Engineer: The target is a tRNA-specific adenosine deaminase from Eubacteriales, and the binder is a 76-residue minibinder.

Target sequence: MRHEDWMRHALDEAKQALILNEVPIGAVLVLKGRVLATAHNQKEHDQDPTAHAEILAIRRAAEAIGHWRLSDASLYVTLEPCPMCAGAIVQARIKHLVYGASDPKGGAVESVTKLLQNKLWNHKVEVTAGVLEEECAKLLKDFFRNKRV

Starting binder: QLLSDEEAEKYLKKAIPYEMFVIRALEKGKYSKKERKKIKEAFKKASALFDKIEKEAKNPDKILAKAAEEYRKMAQ

Backbone model:
Amino acid sequence: MRHEDWMRHALDEAKQALILNEVPIGAVLVLKGRVLATAHNQKEHDQDPTAHAEILAIRRAAEAIGHWRLSDASLYVTLEPCPMCAGAIVQARIKHLVYGASDPKGGAVESVTKLLQNKLWNHKVEVTAGVLEEECAKLLKDFFRNKRV
Amino acid sequence: QLLSDEEAEKYLKKAIPYEMFVIRALEKGKYSKKERKKIKEAFKKASALFDKIEKEAKNPDKILAKAAEEYRKMAQ
Repeated sequence: MRHEDWMRHALDEAKQALILNEVPIGAVLVLKGRVLATAHNQKEHDQDPTAHAEILAIRRAAEAIGHWRLSDASLYVTLEPCPMCAGAIVQARIKHLVYGASDPKGGAVESVTKLLQNKLWNHKVEVTAGVLEEECAKLLKDFFRNKRV
Repeated sequence: QLLSDEEAEKYLKKAIPYEMFVIRALEKGKYSKKERKKIKEAFKKASALFDKIEKEAKNPDKILAKAAEEYRKMAQ
């Protein structure tokens, strides 16, 4: 299905972060069948606490388009967004968030809090969870297991 | 006259290299005014080709559904 194909692209991005010894989280931002941006976590490389896959994808897509509104775009990310990224998704006017694995310790969509369900916000984000969930989760589990060595 | 699936697929395959150029260029994070102009031009070319598929293809949703695999092939 179309969601799984895009999430597999986000997984490919996550594997690039793994090669760089970053937490393997990847994102792909799509508008009407075209990829506007890809990104992966670069927090350690950039020494930037905000260099999450979602933030970088949003910034790169806005730069490509030449304006900040990413209306009608879908964001595919391998891990449930944190509070910072959930807010950025709303600010970018993204139509659809699709994520893979849940993040019970930091996820702000369904886990720690449900930021995107707040009716007082001036933009509604459609959410699809659990796409390629096991593959997304396994990549993270393997990364953290290997780091213990 | 609408584009056949075969004609629309040719436009898709033409568009994706322009989009990949933009993606790779923006990953660098810093670029000159000349490079920014090239990025903008490539984005416009890709946009025109995607717009043509959406507006003129016989089955635009079917063709655009193939894009994810084409991007992954190009990225490898």

Where does the binder sit?

Analyst: Across the target's strand from R34 to T38 and the helices beside it, one bearing W6, D12 and E13, the other R60, E63 and A64. Every structure and binding effect here comes from computational prediction, not measurement.

Engineer: Compare each design with the best design so far. Does F50Y send binding up, down, or leave it flat?

Analyst: Far down, by prediction. The binder's F50 rests against target G33 and R34, and with tyrosine the complex has no reliable placement. The added hydroxyl may be hard to accommodate there.

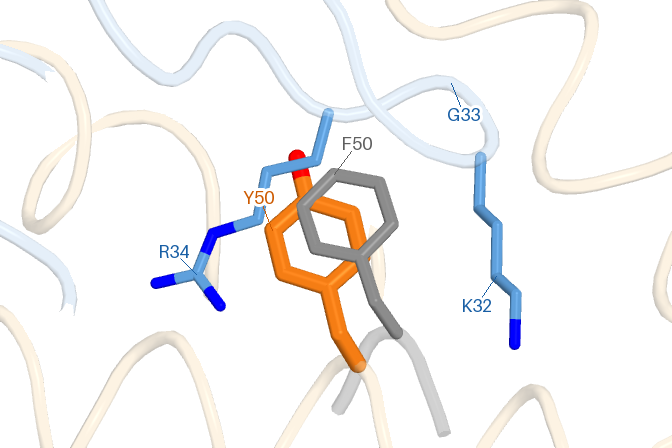
F50Y beside target K32, G33 and R34, with the old side chain gray, the new one orange and target residues blue. Each close-up shows one of several predicted models, with close polar atoms joined by dashes; the text follows the consensus of the predictions, so the two can differ.

Engineer: Does F43Q+Y71Q raise, lower, or preserve binding?

Analyst: It lowers predicted binding. Binder F43 covers target R34, L36, A64 and I65, while Y71 lies against target W6, H9, R34 and V35. Glutamines probably cannot replace that aromatic surface, though the pose is uncertain and neither substitution is isolated.

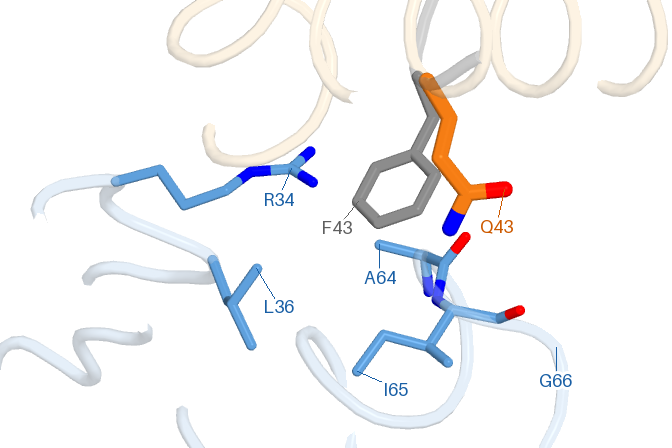
F43Q overlaid on the earlier pose, near target R34, L36, A64 and I65.

Engineer: Your verdict on E54D: a help, a hindrance, or neither?

Analyst: A large predicted hindrance. E54, on the binder's second helix, forms a salt bridge with target K32. Aspartate keeps the charge but may lack the reach; there is no dependable pose to confirm that.

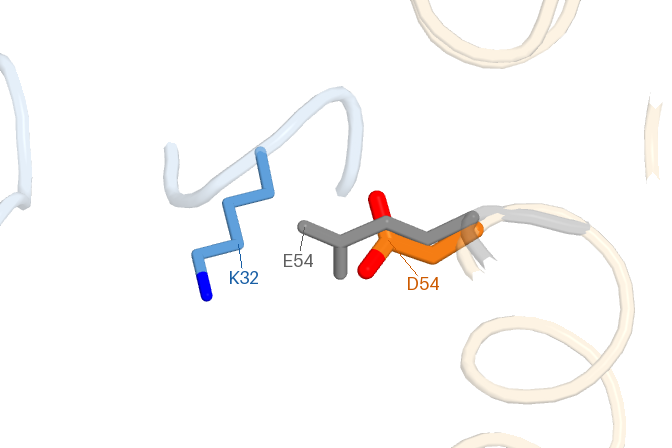
E54D overlaid on the earlier pose, near target K32.

Engineer: Does E54R favour or disfavour binding?

Analyst: It strongly disfavours modelled binding. Arginine puts a positive charge where the partner of target K32 was, and the docking is again unresolved. Both results suggest that this design relies on glutamate's charge and length together.

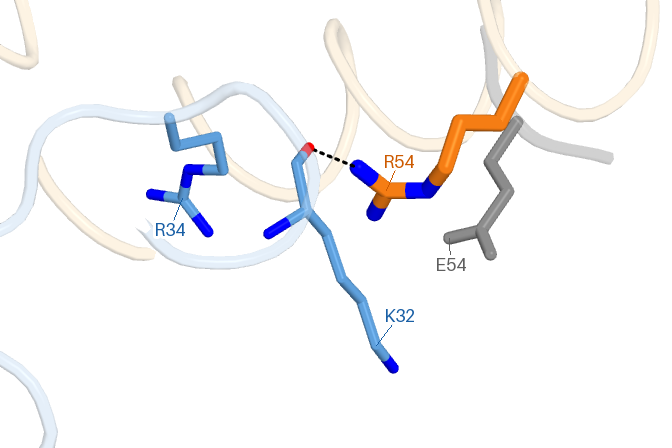
E54R beside target K32 and R34.

Engineer: Rate E27K+Y31K as positive, negative, or null for affinity.

Analyst: Strongly positive, as predicted. Binder E27 sits close to the like charge of target E13; lysine makes that a salt bridge and keeps the hydrogen bond to target T38. In the binder's loop, K31 replaces tyrosine's hydrogen bond to target E63 with a salt bridge. Better charge matching is the likely reason, and both substitutions carry forward.

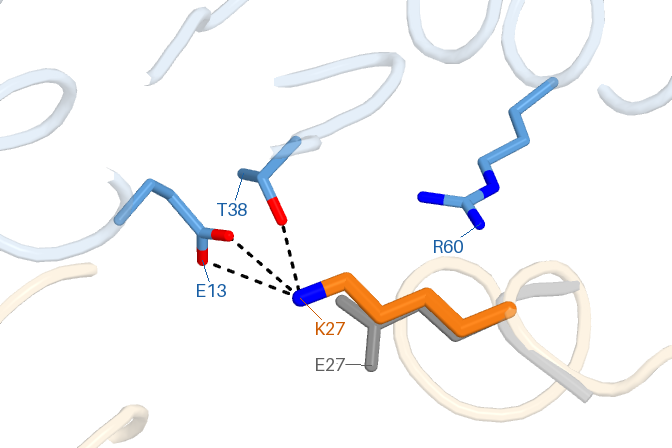
E27K beside target E13, T38 and R60.

Engineer: Up, down, or flat for Y71K?

Analyst: Predicted binding goes sharply down. Y71, on the binder's third helix, lays its ring between the target's helix and strand and hydrogen-bonds to the V35 backbone. Lysine only grazes target R34 and V35, apparently replacing neither role.

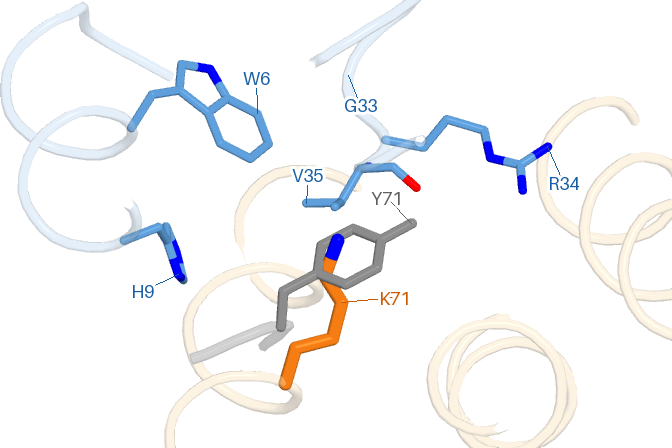
Y71K beside target W6, H9, R34 and V35.

Engineer: Does K27D raise, lower, or preserve binding?

Analyst: It greatly lowers computed binding. The binder gives up the lysine that pairs with target E13, and no convincing pose emerges. An acid here probably restores the repulsion.

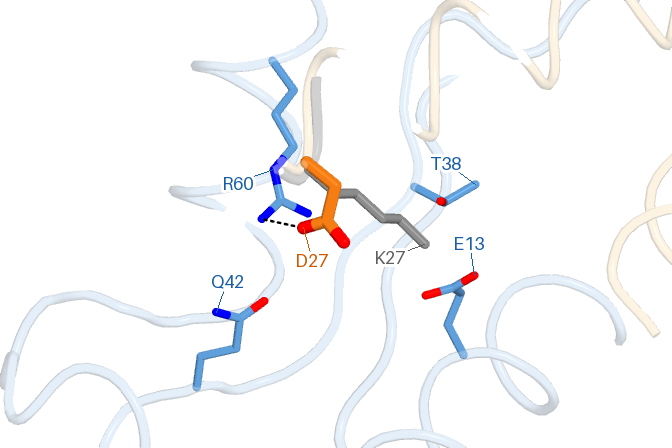
K27D beside target E13, T38 and R60.

Engineer: Is I23L+K27E a help, a hindrance, or neither?

Analyst: A major hindrance in the prediction. Binder E27 again faces target E13, and both the salt bridge and the hydrogen bond to target T38 go. Leucine at 23 keeps target V35 but trades T38 for A37. The charge reversal is a plausible cause, though leucine may contribute.

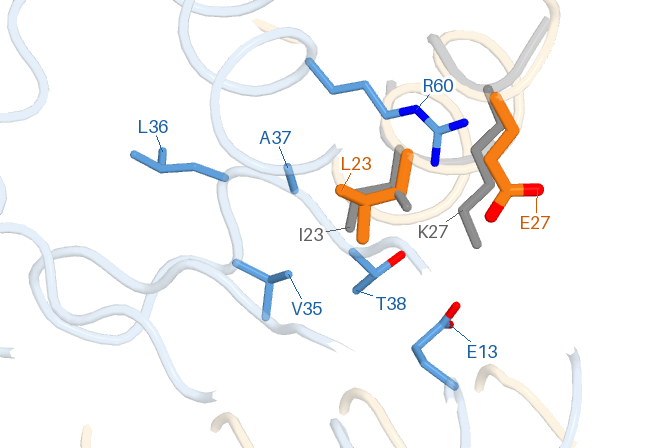
I23L+K27E beside target E13, V35, A37, T38 and R60.

Engineer: Does E19M favour or disfavour binding?

Analyst: It heavily disfavours predicted binding. Methionine lies against target R34 and V35 but cannot keep E19's salt bridge. R34 pairs with binder D51 instead and loses contact with binder F43, S47 and Y71. The acid at 19 seems to hold that arginine where its other partners can reach it.

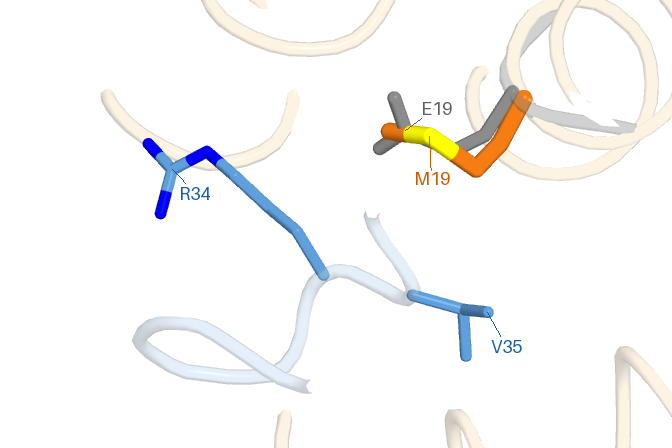
E19M beside target R34 and V35.

Engineer: How do you rate L26R+S47Y for affinity?

Analyst: Very negative, in the model. Binder L26 nestles against target R60, E63 and A64, and S47 hydrogen-bonds to target R34. Arginine might repel R60 and tyrosine might crowd R34, but the variant has no trustworthy pose to check.

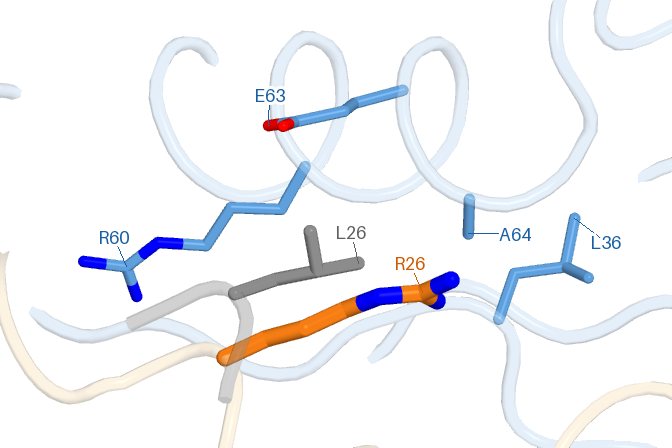
L26R beside target L36, R60, E63 and A64.

Engineer: Up, down, or flat for F50L+Y71N?

Analyst: Far down, as computed. Binder L50 still meets target R34, but N71 only brushes target V35, without the backbone hydrogen bond. R34 also switches from binder E19 to D51. Losing the tyrosine probably matters, as with Y71K, although its share is unknown.

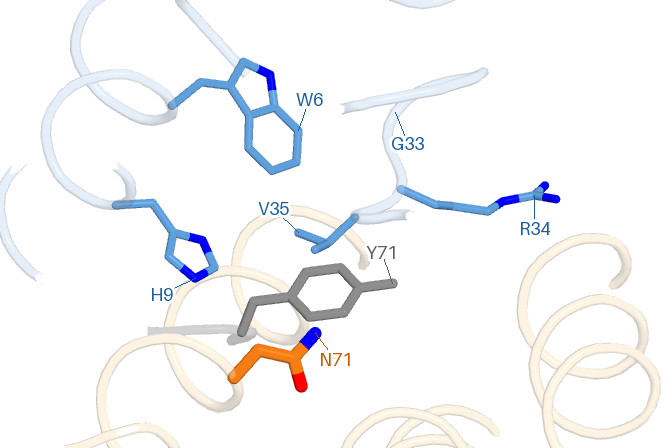
Y71N beside target W6, H9, R34 and V35.

Engineer: Does E19M+F50Y raise, lower, or preserve binding?

Analyst: It lowers expected binding greatly. Both binder positions normally contact target R34, and the variant finds no settled placement. Each substitution has fared badly alone, and combining them brings no rescue.

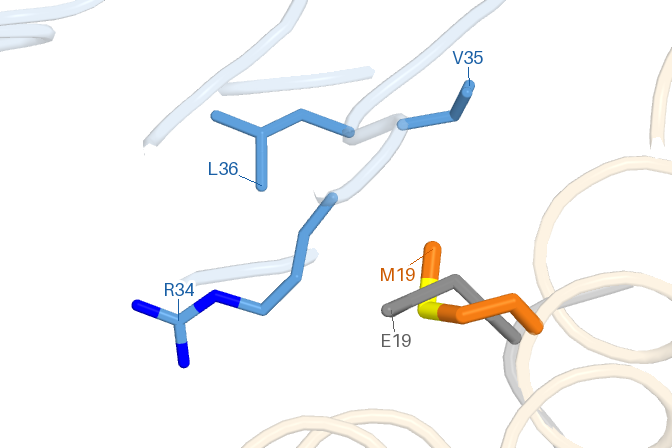
E19M beside target R34, V35 and L36.

Engineer: Your verdict on V22A+S47A?

Analyst: A severe hindrance to modelled binding. Binder V22 only skims target A64, while S47 supplies a hydroxyl to target R34 that alanine lacks. Losing that bond could matter, as could trimming the valine, but the pose is too uncertain to say.

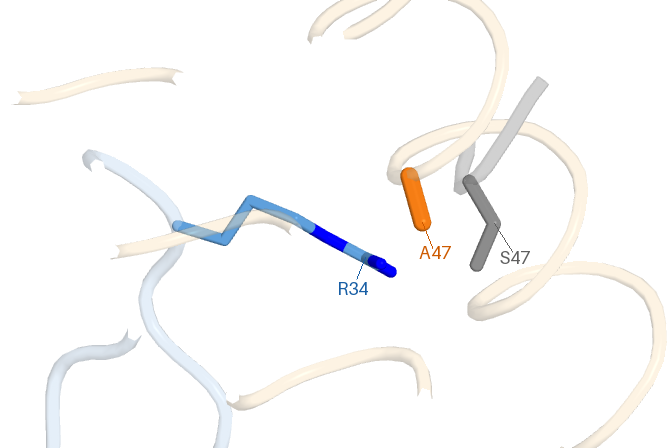
S47A overlaid on the earlier pose, near target R34.

Engineer: Does K27Q+R72Q favour or disfavour binding?

Analyst: It is predicted to disfavour binding strongly. Binder Q27 keeps the hydrogen bond to target T38 but loses the bridge to E13. Binder Q72 keeps target H9 but loses R8 and the bridge to D12. Neutral polar groups seem poor stand-ins for charges opposite these acids.

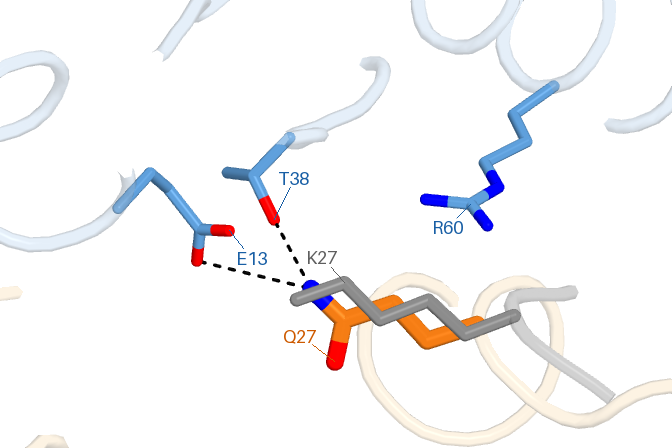
K27Q beside target E13, T38 and R60.

Engineer: Rate F50I+A65M for affinity.

Analyst: Strongly negative, by prediction. Binder I50 still leans on target R34, and position 65 merely exchanges a glancing contact with target M1 for one with R2. The contacts do not explain the drop.

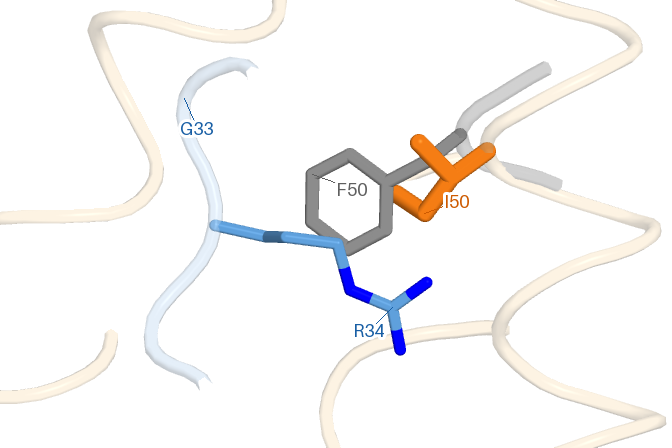
F50I beside target G33 and R34.

Engineer: Up, down, or flat for I23L+K27R?

Analyst: Steeply down in the model. Binder R27 keeps the bridge to target E13 and adds hydrogen bonds to H40 and the T38 backbone, but brings its charge close to target R60. Binder L23 again shifts from target T38 to A37. Either the repulsion or the leucine could outweigh the added bonds.

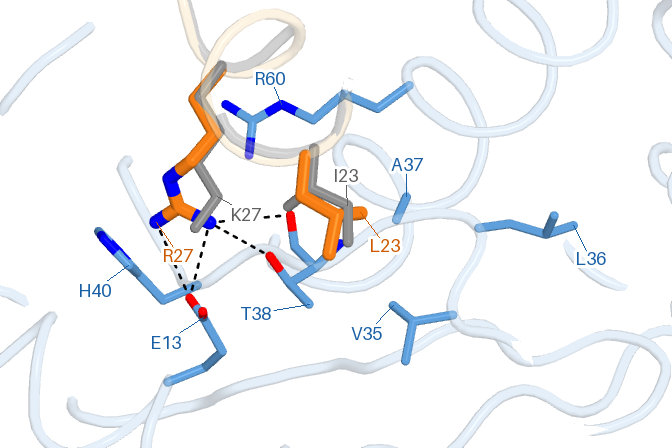
I23L+K27R beside target E13, A37, T38, H40 and R60.

Engineer: Does K38E+A68P raise, lower, or preserve binding?

Analyst: It raises predicted binding, and both substitutions carry forward. Binder position 38 has no consistent target contact either way, and P68 meets target D5 and W6 as alanine does. Proline may adjust the local fit, but the contacts leave the gain unexplained.

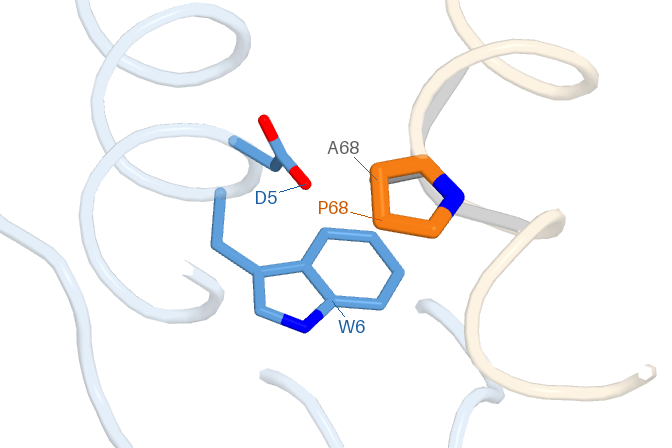
A68P beside target D5 and W6.

Engineer: Is E19D a help, a hindrance, or neither?

Analyst: A predicted help, and it joins the best design so far. Unlike methionine, aspartate preserves the salt bridge to target R34. The shorter acid may hold it with less flexibility, and the gain comes despite binder Y71 losing contact with target H9.

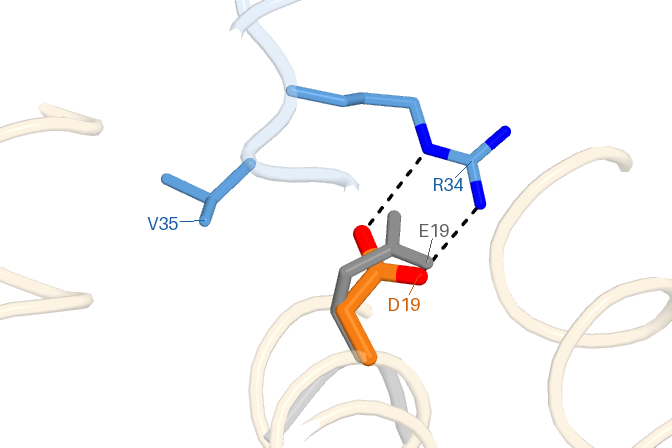
E19D beside target R34 and V35.

Engineer: Does K13E+A67S favour or disfavour binding?

Analyst: It strongly disfavours computed binding. Binder position 13 makes no lasting target contact, while 67 goes from grazing target W6 and G33 to grazing H9. New contacts form nearby, but binder P68 loses target D5 and W6, and Y71 also loses W6. That suggests the third helix slips from its seat.

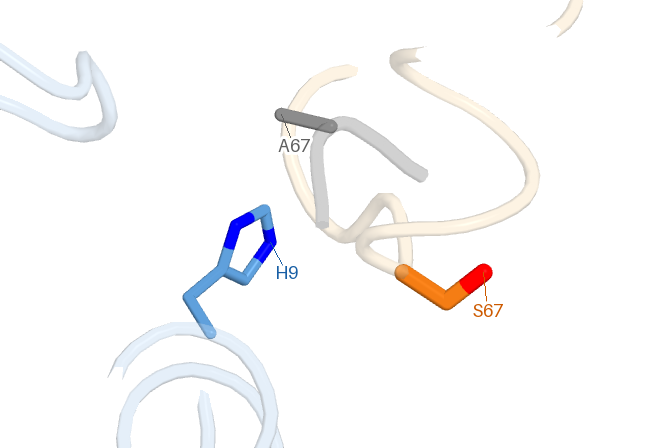
A67S near target H9, with the old binder overlaid on the new pose.

Engineer: Which design is best overall?

Analyst: The one carrying E19D+E27K+Y31K+K38E+A68P. Its predicted binding is far better than the starting binder's, with a confidently modelled interface.

Its sequence: QLLSDEEAEKYLKKAIPYDMFVIRALKKGKKSKKERKEIKEAFKKASALFDKIEKEAKNPDKILAKAPEEYRKMAQ

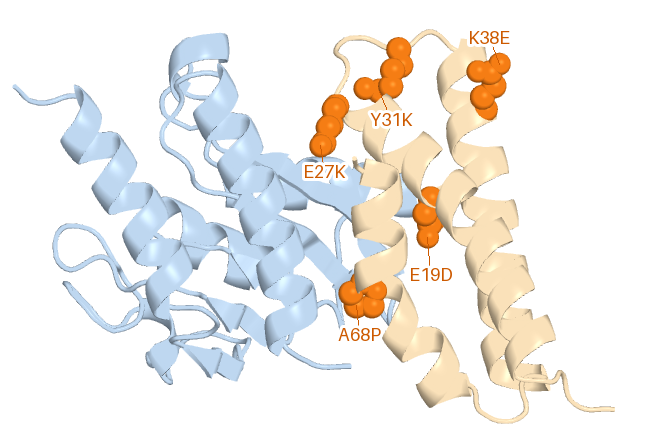
The final complex, with the target pale blue, the binder pale orange and side chains that differ from the start as orange spheres.

Engineer: What does this target want from a binder?

Analyst: The predictions favour matched charges around a nonpolar centre. Binder K27, K31 and R72 pair with target E13, E63 and D12, respectively. Target R34 is best served by an acid at binder 19, preferably aspartate, with a small hydroxyl at 47 and phenylalanine at 50. Binder I23, L26 and F43 cover the strand and neighbouring helix, while P68 and Y71 sit against target W6, the tyrosine also bonding to the strand's backbone.

They argue against an acid at binder 27, removing the charge at 19, or giving up the ring at 71. Even conservative substitutions need care: F50Y fares badly, and shortening glutamate to aspartate improves predicted binding at 19 but sharply reduces it at 54 in the starting design.